Scientist: A histidine on a strand of the target, a DUF427-domain-containing protein from Dothideomycetes, meets both chains of this antibody Fv.

The target is: MPIATALVNGHIVASTTTPETVDGNLYFPPSSLTKSYFTPTDTKTHCPYKGDASYYTITTNNTEVKDAAWYYPEPRAGFEKIKGYVAFYKGKAGVEVKNE

The starting design is: VH: QVQLVQSGAEVKKPGSSVKVSCKASGGDFDKYGISWVRQAPGQGLEWMGGIMLIRGEINYAQKFQGRVTITADESTSTAYMELSSLRSEDTAVYYCARPGYDERKKIYYDGGALGIWGQGTTVTVSS VL: QSALTQPASVSASPGQSITISCTGTSSDDVNPDYVSWYQQHPGKAPKLLIFDVNKRPSGVSHRFSGSKSGNTASLTISGLQAEDEADYYCSSIYSPYDHVFGTGTKVTVL

Folding the sequences together gives this model.
């Protein structure tokens, strides 16, 4: 059974065996986060399919990755399975997502 | 106040590629989407694809999948569209455009209505 | 991919009102709240007139209004003026994430 893991600058910030996959992104349950690393931001974006996304900045030992993760607090119909689940931007420096 | 300024006209031979730039003024380049739309002479508007930097998401219209590459350089606030294997049917004006920011909701739109358009770049493909 | 059909042309005299239809195919995946309308004068980039079916951006005349009924969206231009002579396009977003433009309508002011 694979374990989905998100790492930021080498620190495990989320780990789960029950991720959801949507549009090629792994979405982590809120319970799988090490929440002390996460700070909500004021950034909001709107996806016509999934709805409004909110963002977290992730801070690990003197290093901050701004808007490194997103979630849909009230996703549109058809995306209920990822409500509150967190995805990570793999293209930002220091952000890594595995499912092994 | 946001403006999108595109690179100049291009004349290309069939089989070659073209890369059009779209420089955005104003802040928050990484937070709003940039779409590419083309218009052949005497024809309508055709969406080609778009990029949303804050999530690292790029989407292509199926018709152009495999021939179009959309990129961006955040340090210069510039988006790029490259179309390969050009044919005479690719002769068109190419626009970049972006959705608005909703001041009341404090929200950046990924897609939807395109409120700001570049001036267009004419690409002519002829032998 | 769904298509948005518009009349090829509409004409009227100054001061009259016109309505341009935009009809899509029926689809459960359609985002009907994301209808927009664009005006395009020759040689110019399109200009957004209407978004979210019936909302006007700042700076767009109240003579332009939008509506929707079923699978048909409409743009109404009241008090037609010479500068309204242009091409008009509707647009919506369909699944998968993709913008679709209507076939376009040429408005002629007589």
């Amino acid at each position: 059974m694979p374990i989905a893991t998100a790492l930021v600058n080498g620190h495990i910030v989320a780990s789960t065996t029950t991720p959801e996959t949507v549009d090629g992104n792994l979405y982590f349950p809120p319970s799988s986060l090490t929440k002390s690393y996460f700070t909500p931001t004021d950034t909001k974006t709107h996806c016509p399919y999934k709805g409004d996304a909110s963002y977290y900045t992730i801070t690990t030992n003197n290093t901050e990755v701004k808007d490194a993760a997103w979630y849909y607090p009230e996703p549109r119909a058809g995306f209920e399975k990822i409500k509150g689940y967190v995805a990570f931007y793999k293209g930002k420096a220091g952000v890594e997502v595995k499912n092994e | 106040q946001v403006q999108l300024v595109q690179s100049g006209a291009e004349v290309k031979k069939p089989g070659s590629s073209v890369k059009v730039s779209c420089k955005a003024s104003g802040g928050d380049f990484d937070k709003y989407g940039i779409s590419w739309v083309r218009q052949a002479p005497g024809q309508g508007l055709e969406w080609m694809g778009g990029i949303m930097l804050i999530r690292g998401e790029i989407n292509y219209a199926q018709k152009f999948q495999g021939r179009v590459t959309i990129t961006a350089d955040e340090s210069t606030s510039t988006a790029y569209m490259e179309l390969s294997s050009l044919r005479s049917e690719d002769t068109a004006v190419y626009y970049c455009a972006r959705p608005g920011y909703d001041e009341r909701k404090k929200i950046y739109y990924d897609g939807g209505a395109l409120g700001i358009w570049g001036q267009g770049t004419t690409v002519t493909v002829s032998s | 991919q769904s298509a948005l059909t518009q009349p090829a042309s509409v004409s009227a005299s100054p001061g009259q009102s016109i309505t341009i239809s935009c009809t899509g195919t029926s689809s459960d995946d359609v985002n009907p709240d994301y209808v927009s309308w664009y005006q395009q004068h020759p040689g110019k980039a399109p200009k957004l007139l209407i978004f979210d079916v019936n909302k006007r951006p700042s700076g767009v005349s109240h003579r332009f209004s939008g509506s929707k009924s079923g699978n048909t969206a409409s743009l109404t231009i009241s008090g037609l003026q010479a500068e309204d002579e242009a091409d008009y396009y509707c647009s919506s977003i369909y699944s998968p994430y993709d913008h679709v433009f209507g076939t376009g309508t040429k408005v002629t002011v007589l």

How do they fit together?

Colleague: Structures and binding effects alike are evaluated in silico, not measured. Numbering is sequential along each chain; binder residues carry VH or VL, and the rest are the target's. The histidine is H46. In CDR-H3, VH Y108 and VH D110 hydrogen-bond to it backbone to backbone, and VL Y34 bonds to it too. CDR-H2 lies against T45, Y55 and W70, while CDR-L3 meets the loop bearing P48 and Y49.

Scientist: VH I107, in CDR-H3, rests against K44, T45, H46 and D52. VH I107R: good idea or bad idea for binding?

Colleague: Bad idea; predicted binding drops sharply. No reliable pose emerges, but a long, charged side chain may fit this strand less well than compact isoleucine.

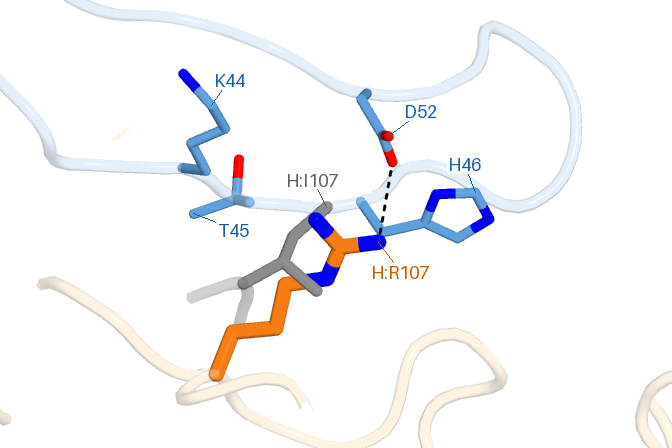
VH I107R beside K44, T45, H46 and D52, with the old side chain gray, the new one orange and target residues blue. Dashes in these pictures mark polar contacts in a single prediction; some don't hold up in repeat predictions, and the text doesn't count them.

Scientist: VH I107A/VL S95G changes that isoleucine and a CDR-L3 serine lying against Y49. Does it tighten or loosen the modelled complex?

Colleague: It loosens it greatly, leaving the new contacts uncertain. Alanine offers less packing surface and glycine adds flexibility, so either could be responsible.

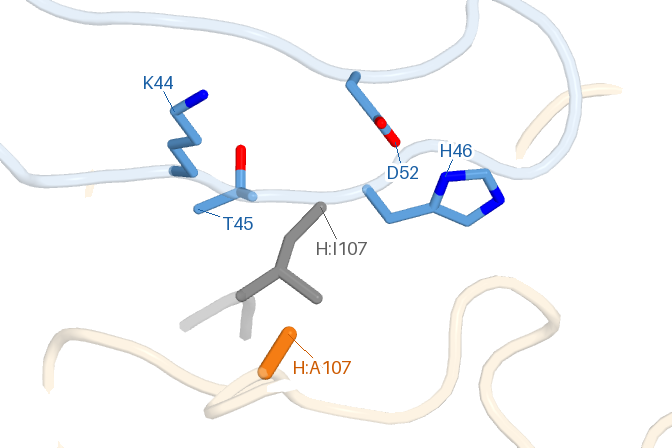
VH I107A laid onto the earlier design's pose, with K44, T45, H46 and D52.

Scientist: VH Y108 pairs its backbone with K44 and H46, and VL S95 touches Y49. Give me a call on VH Y108V/VL S95R: keep, cut, or indifferent?

Colleague: Cut; predicted binding is far worse, with no dependable structure. Losing the ring might unsettle CDR-H3, or arginine might crowd Y49.

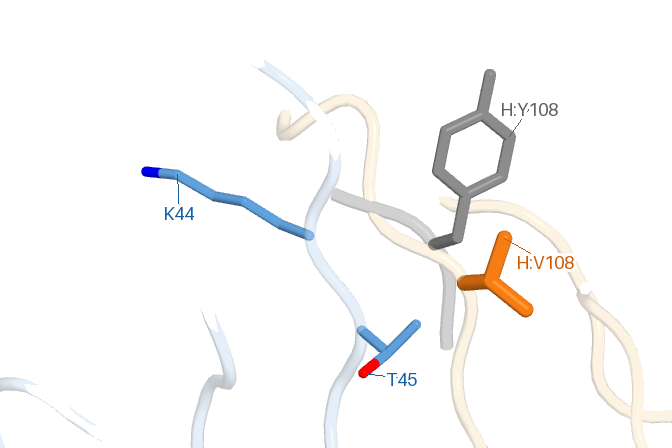
VH Y108V with K44 and T45.

Scientist: VH G56 in CDR-H2 grazes Y89, and VL Y97 in CDR-L3 grazes Y49. Does VH G56P/VL Y97N make a weaker or a stronger binder?

Colleague: A much weaker one is predicted, and its placement is unclear. Such faint contacts hardly explain that. Perhaps proline distorts its loop, or the tyrosine supports CDR-L3.

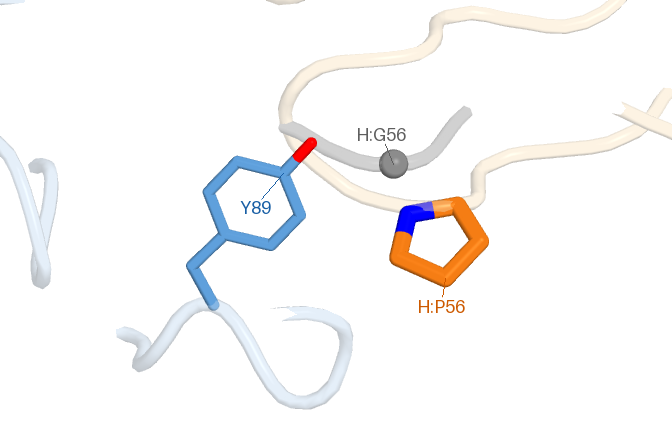
VH G56P with Y89.

Scientist: VH Y32, in CDR-H1, has no lasting target contact. VH R55, in CDR-H2, hydrogen-bonds to T45 and Y55 and leans on Y55 and W70. After VH Y32H/VH R55I, how well does this candidate bind?

Colleague: Probably far less well; the prediction settles on no pose. Isoleucine cannot make arginine's side-chain hydrogen bonds, a plausible cause, though the histidine may contribute.

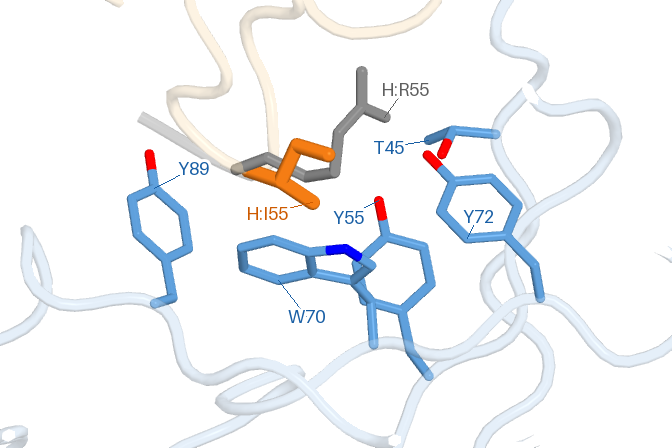
VH R55I with T45, Y55, W70, Y72 and Y89.

Scientist: VL I93, in CDR-L3, sits against P48 and Y49. State whether VL I93V is favourable or unfavourable for binding.

Colleague: Unfavourable, as computed, and the pose is uncertain. Valine is one carbon smaller, and this design may rely on that bit of packing.

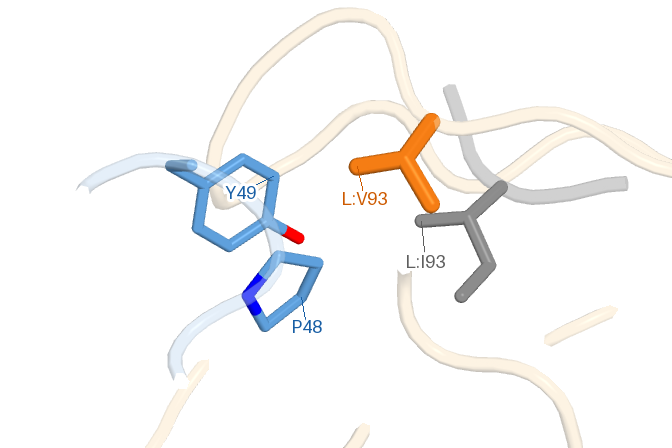
VL I93V with P48 and Y49.

Scientist: VH Y108F removes only the hydroxyl from the residue paired with K44 and H46. Good idea or bad idea?

Colleague: Bad idea; expected binding falls steeply, without a trustworthy pose. The backbone contacts don't explain it, since phenylalanine could make them too. The hydroxyl may help hold the loop's shape.

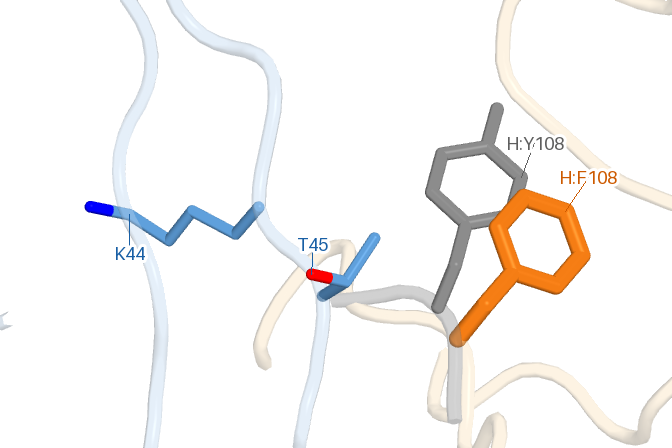
VH Y108F with K44 and T45.

Scientist: Back to VH I107, against K44, T45, H46 and D52. In the model, does VH I107T tighten or loosen the complex?

Colleague: It loosens it, and the contacts can't be assigned. Threonine keeps the branching but is smaller and polar, which suggests that nonpolar bulk matters here. The starting design remains the current lead.

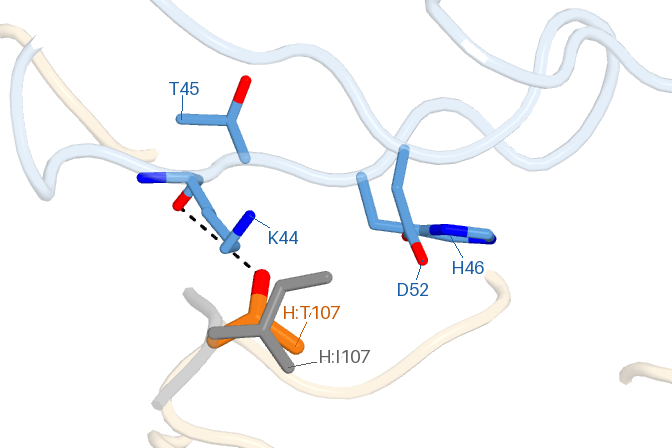
VH I107T with K44, T45, H46 and D52.

Scientist: VH L53, in CDR-H2, brushes Y89, while VH G111, in CDR-H3, brushes H46 and P48. Your call on VH L53I/VH G111Y: keep, cut, or indifferent?

Colleague: Keep; predicted binding improves, making this the current lead. VH Y111 lies against P48, while VH I53 still only skims Y89. VH D110 gains packing against H46, and VH M52 loses its contact with T45. Aromatic rings stack well on proline, which may explain the gain, but neither mutation appears alone.

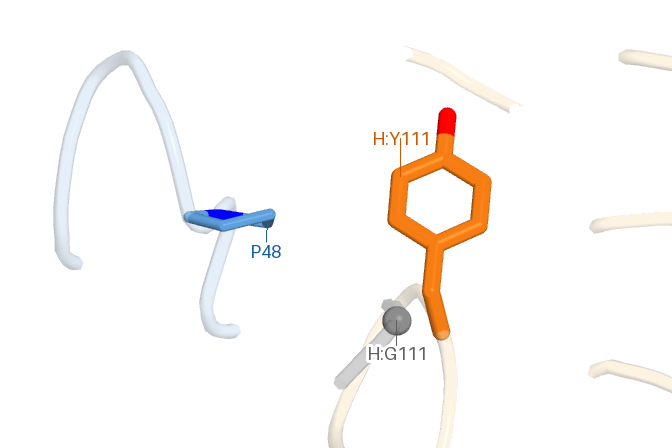
VH G111Y with P48.

Scientist: In this lead, VL I93 scarcely reaches Y49. Does VL I93V now make a weaker or a stronger binder?

Colleague: Neither; modelled binding is about the same, so isoleucine stays. The valine contacts P48, and VL Y34 gains packing against H46. This mutation hurt earlier, so perhaps the added contact at P48 makes the position less critical.

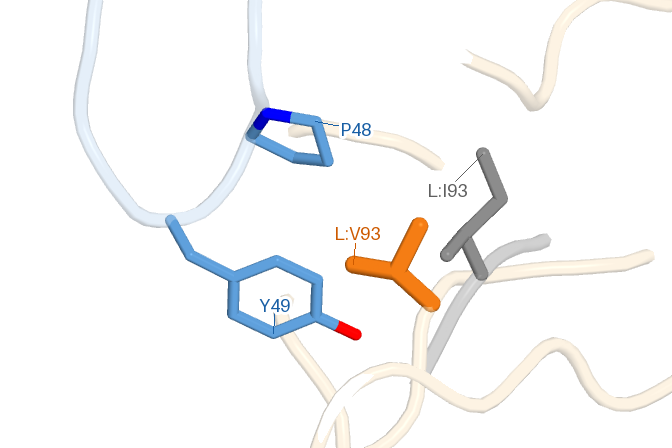
VL I93V with P48 and Y49.

Scientist: VH R55 now hydrogen-bonds to Y55 and rests on W70. After VH R55H, how well does the candidate bind?

Colleague: Probably about as well as before, by the prediction, so the current lead stands. Histidine keeps those contacts and adds a backbone hydrogen bond to N25. VH D30 bonds to and packs against Y89, and VH K31 reaches D67. Another polar side chain seems tolerated, but extra contacts need not bring a gain.

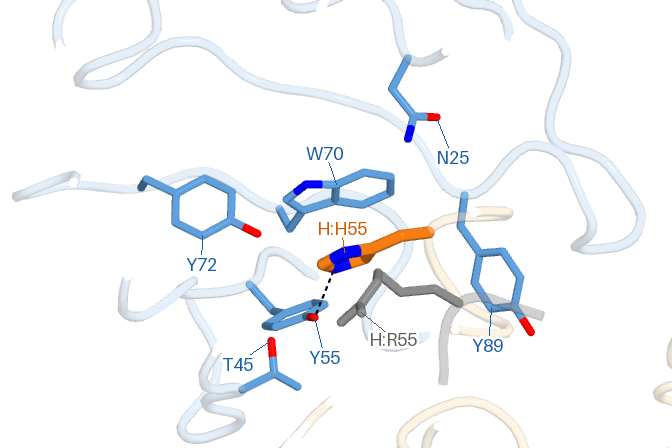
VH R55H with N25, T45, Y55, W70, Y72 and Y89.

Scientist: VL S95 only skirts Y49 in the current lead. Is VL S95L favourable or unfavourable?

Colleague: Unfavourable for predicted binding. Leucine packs against Y49 and bonds to it through the backbone, so the contacts don't account for the loss. A small polar residue may suit this loop better.

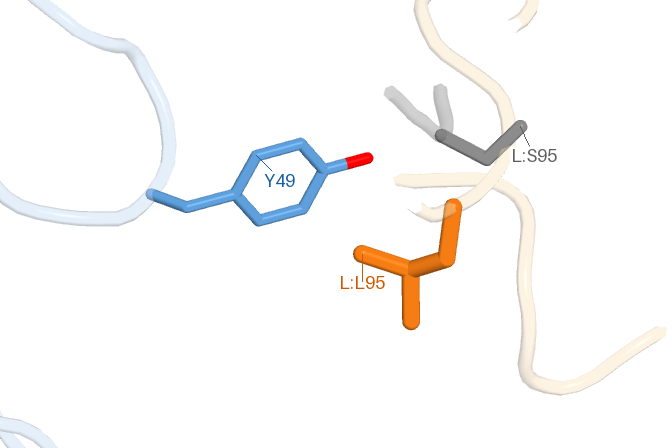
VL S95L with Y49.

Scientist: VH Y108 pairs with the backbone of K44 and H46, and its neighbour VH Y109 leans on H46. VH Y108F/VH Y109F: good idea or bad idea?

Colleague: Bad idea; computed binding drops a long way. Those contacts all survive, leaving the cause unclear. The result agrees with VH Y108F alone, so it says little about VH Y109F.

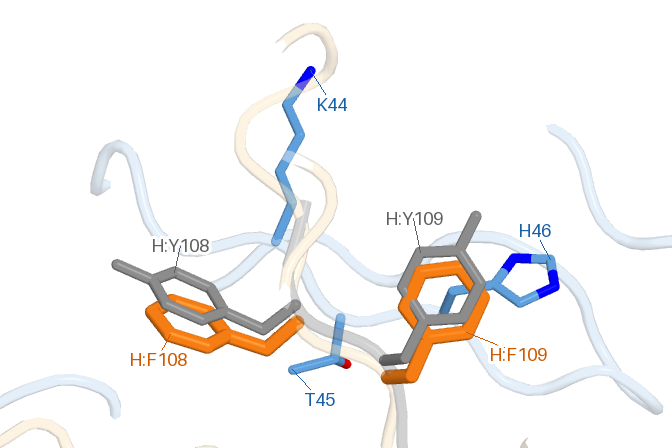
VH Y108F/VH Y109F with K44, T45 and H46.

Scientist: Take VH R55, bonded to Y55 and resting on W70. Does VH R55K tighten or loosen the modelled complex?

Colleague: It tightens it, and this becomes the current lead. Lysine stays on W70, trades the Y55 hydrogen bond for bonds to T45 and Y72, and reaches N25 through its backbone. VH D30 bonds to and packs against Y89, and VH K31 forms a salt bridge with D67. Histidine also brought the N25 and Y89 contacts, so the likelier causes are that salt bridge or the slim amine's fit near T45 and Y72.

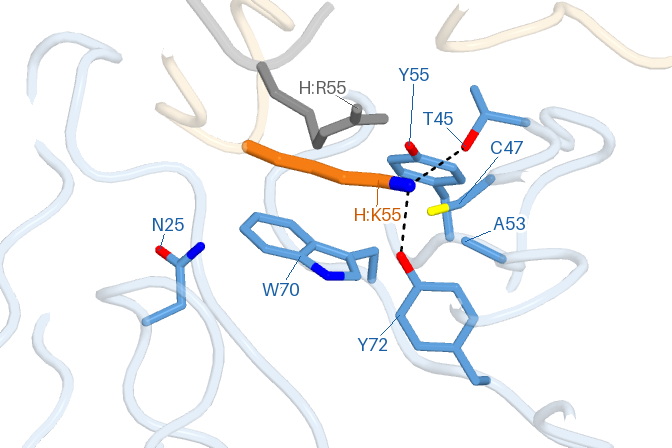
VH R55K with N25, T45, Y55, W70 and Y72.

Scientist: VH K55R/VH I107R replaces that lysine, along with the isoleucine against K44, T45, H46 and D52. Keep, cut, or indifferent?

Colleague: Cut; predicted binding worsens. VH R55 bonds to T45 and Y55 and lies on Y55 and W70. VH R107 touches K44, bonds to H46 and forms a salt bridge with D52, but lacks the T45 packing. Nearby contacts shift too, with Y89 losing VH D30 and VH I54 while gaining a backbone bond from VH I53. Each arginine alone fares worse than the residue it replaces here, so both may contribute.

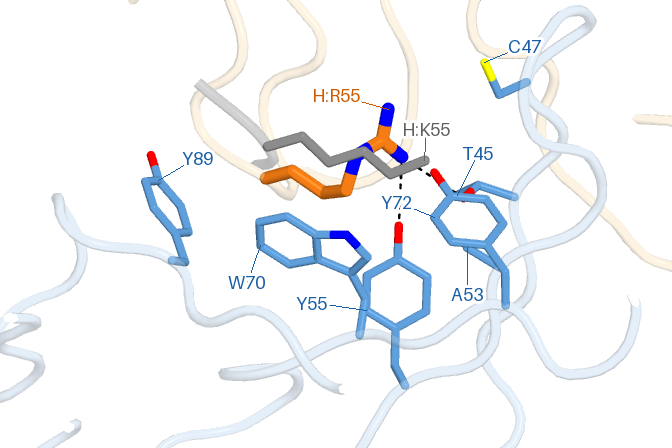
VH K55R with T45, Y55, W70, Y72 and Y89.

Scientist: Which design comes out best overall?

Colleague: The one carrying VH L53I/VH R55K/VH G111Y. It is predicted to bind far better than the start, with moderate confidence in its interface.

Its sequence is: VH: QVQLVQSGAEVKKPGSSVKVSCKASGGDFDKYGISWVRQAPGQGLEWMGGIMIIKGEINYAQKFQGRVTITADESTSTAYMELSSLRSEDTAVYYCARPGYDERKKIYYDYGALGIWGQGTTVTVSS VL: QSALTQPASVSASPGQSITISCTGTSSDDVNPDYVSWYQQHPGKAPKLLIFDVNKRPSGVSHRFSGSKSGNTASLTISGLQAEDEADYYCSSIYSPYDHVFGTGTKVTVL

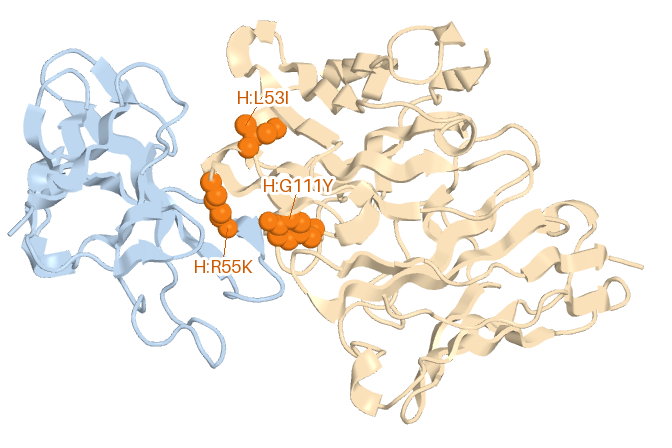
The final complex, with the target pale blue, the binder pale orange and side chains that differ from the start as orange spheres.

Scientist: So what does this target want from a binder?

Colleague: The predictions favour a CDR-H3 whose backbone pairs with K44 and H46, with nonpolar isoleucine at VH 107 and tyrosine, hydroxyl included, at VH 108. They favour tyrosine at VH 111 against P48, at least together with isoleucine at VH 53. At VH 55 they prefer a side chain that rests on W70 and donates hydrogen bonds, lysine above arginine or histidine. Around these, VL Y34 holds H46 and P48, and modelled salt bridges join VH K31 to D67, VH E57 to K50 and framework VH E74 to K92, though no mutation tests them.

They argue against small, polar or charged replacements at VH 107, phenylalanine at VH 108 and leucine's bulk at VL 95. Isoleucine is the safer choice at VL 93, where tolerance of valine depends on the rest of the design.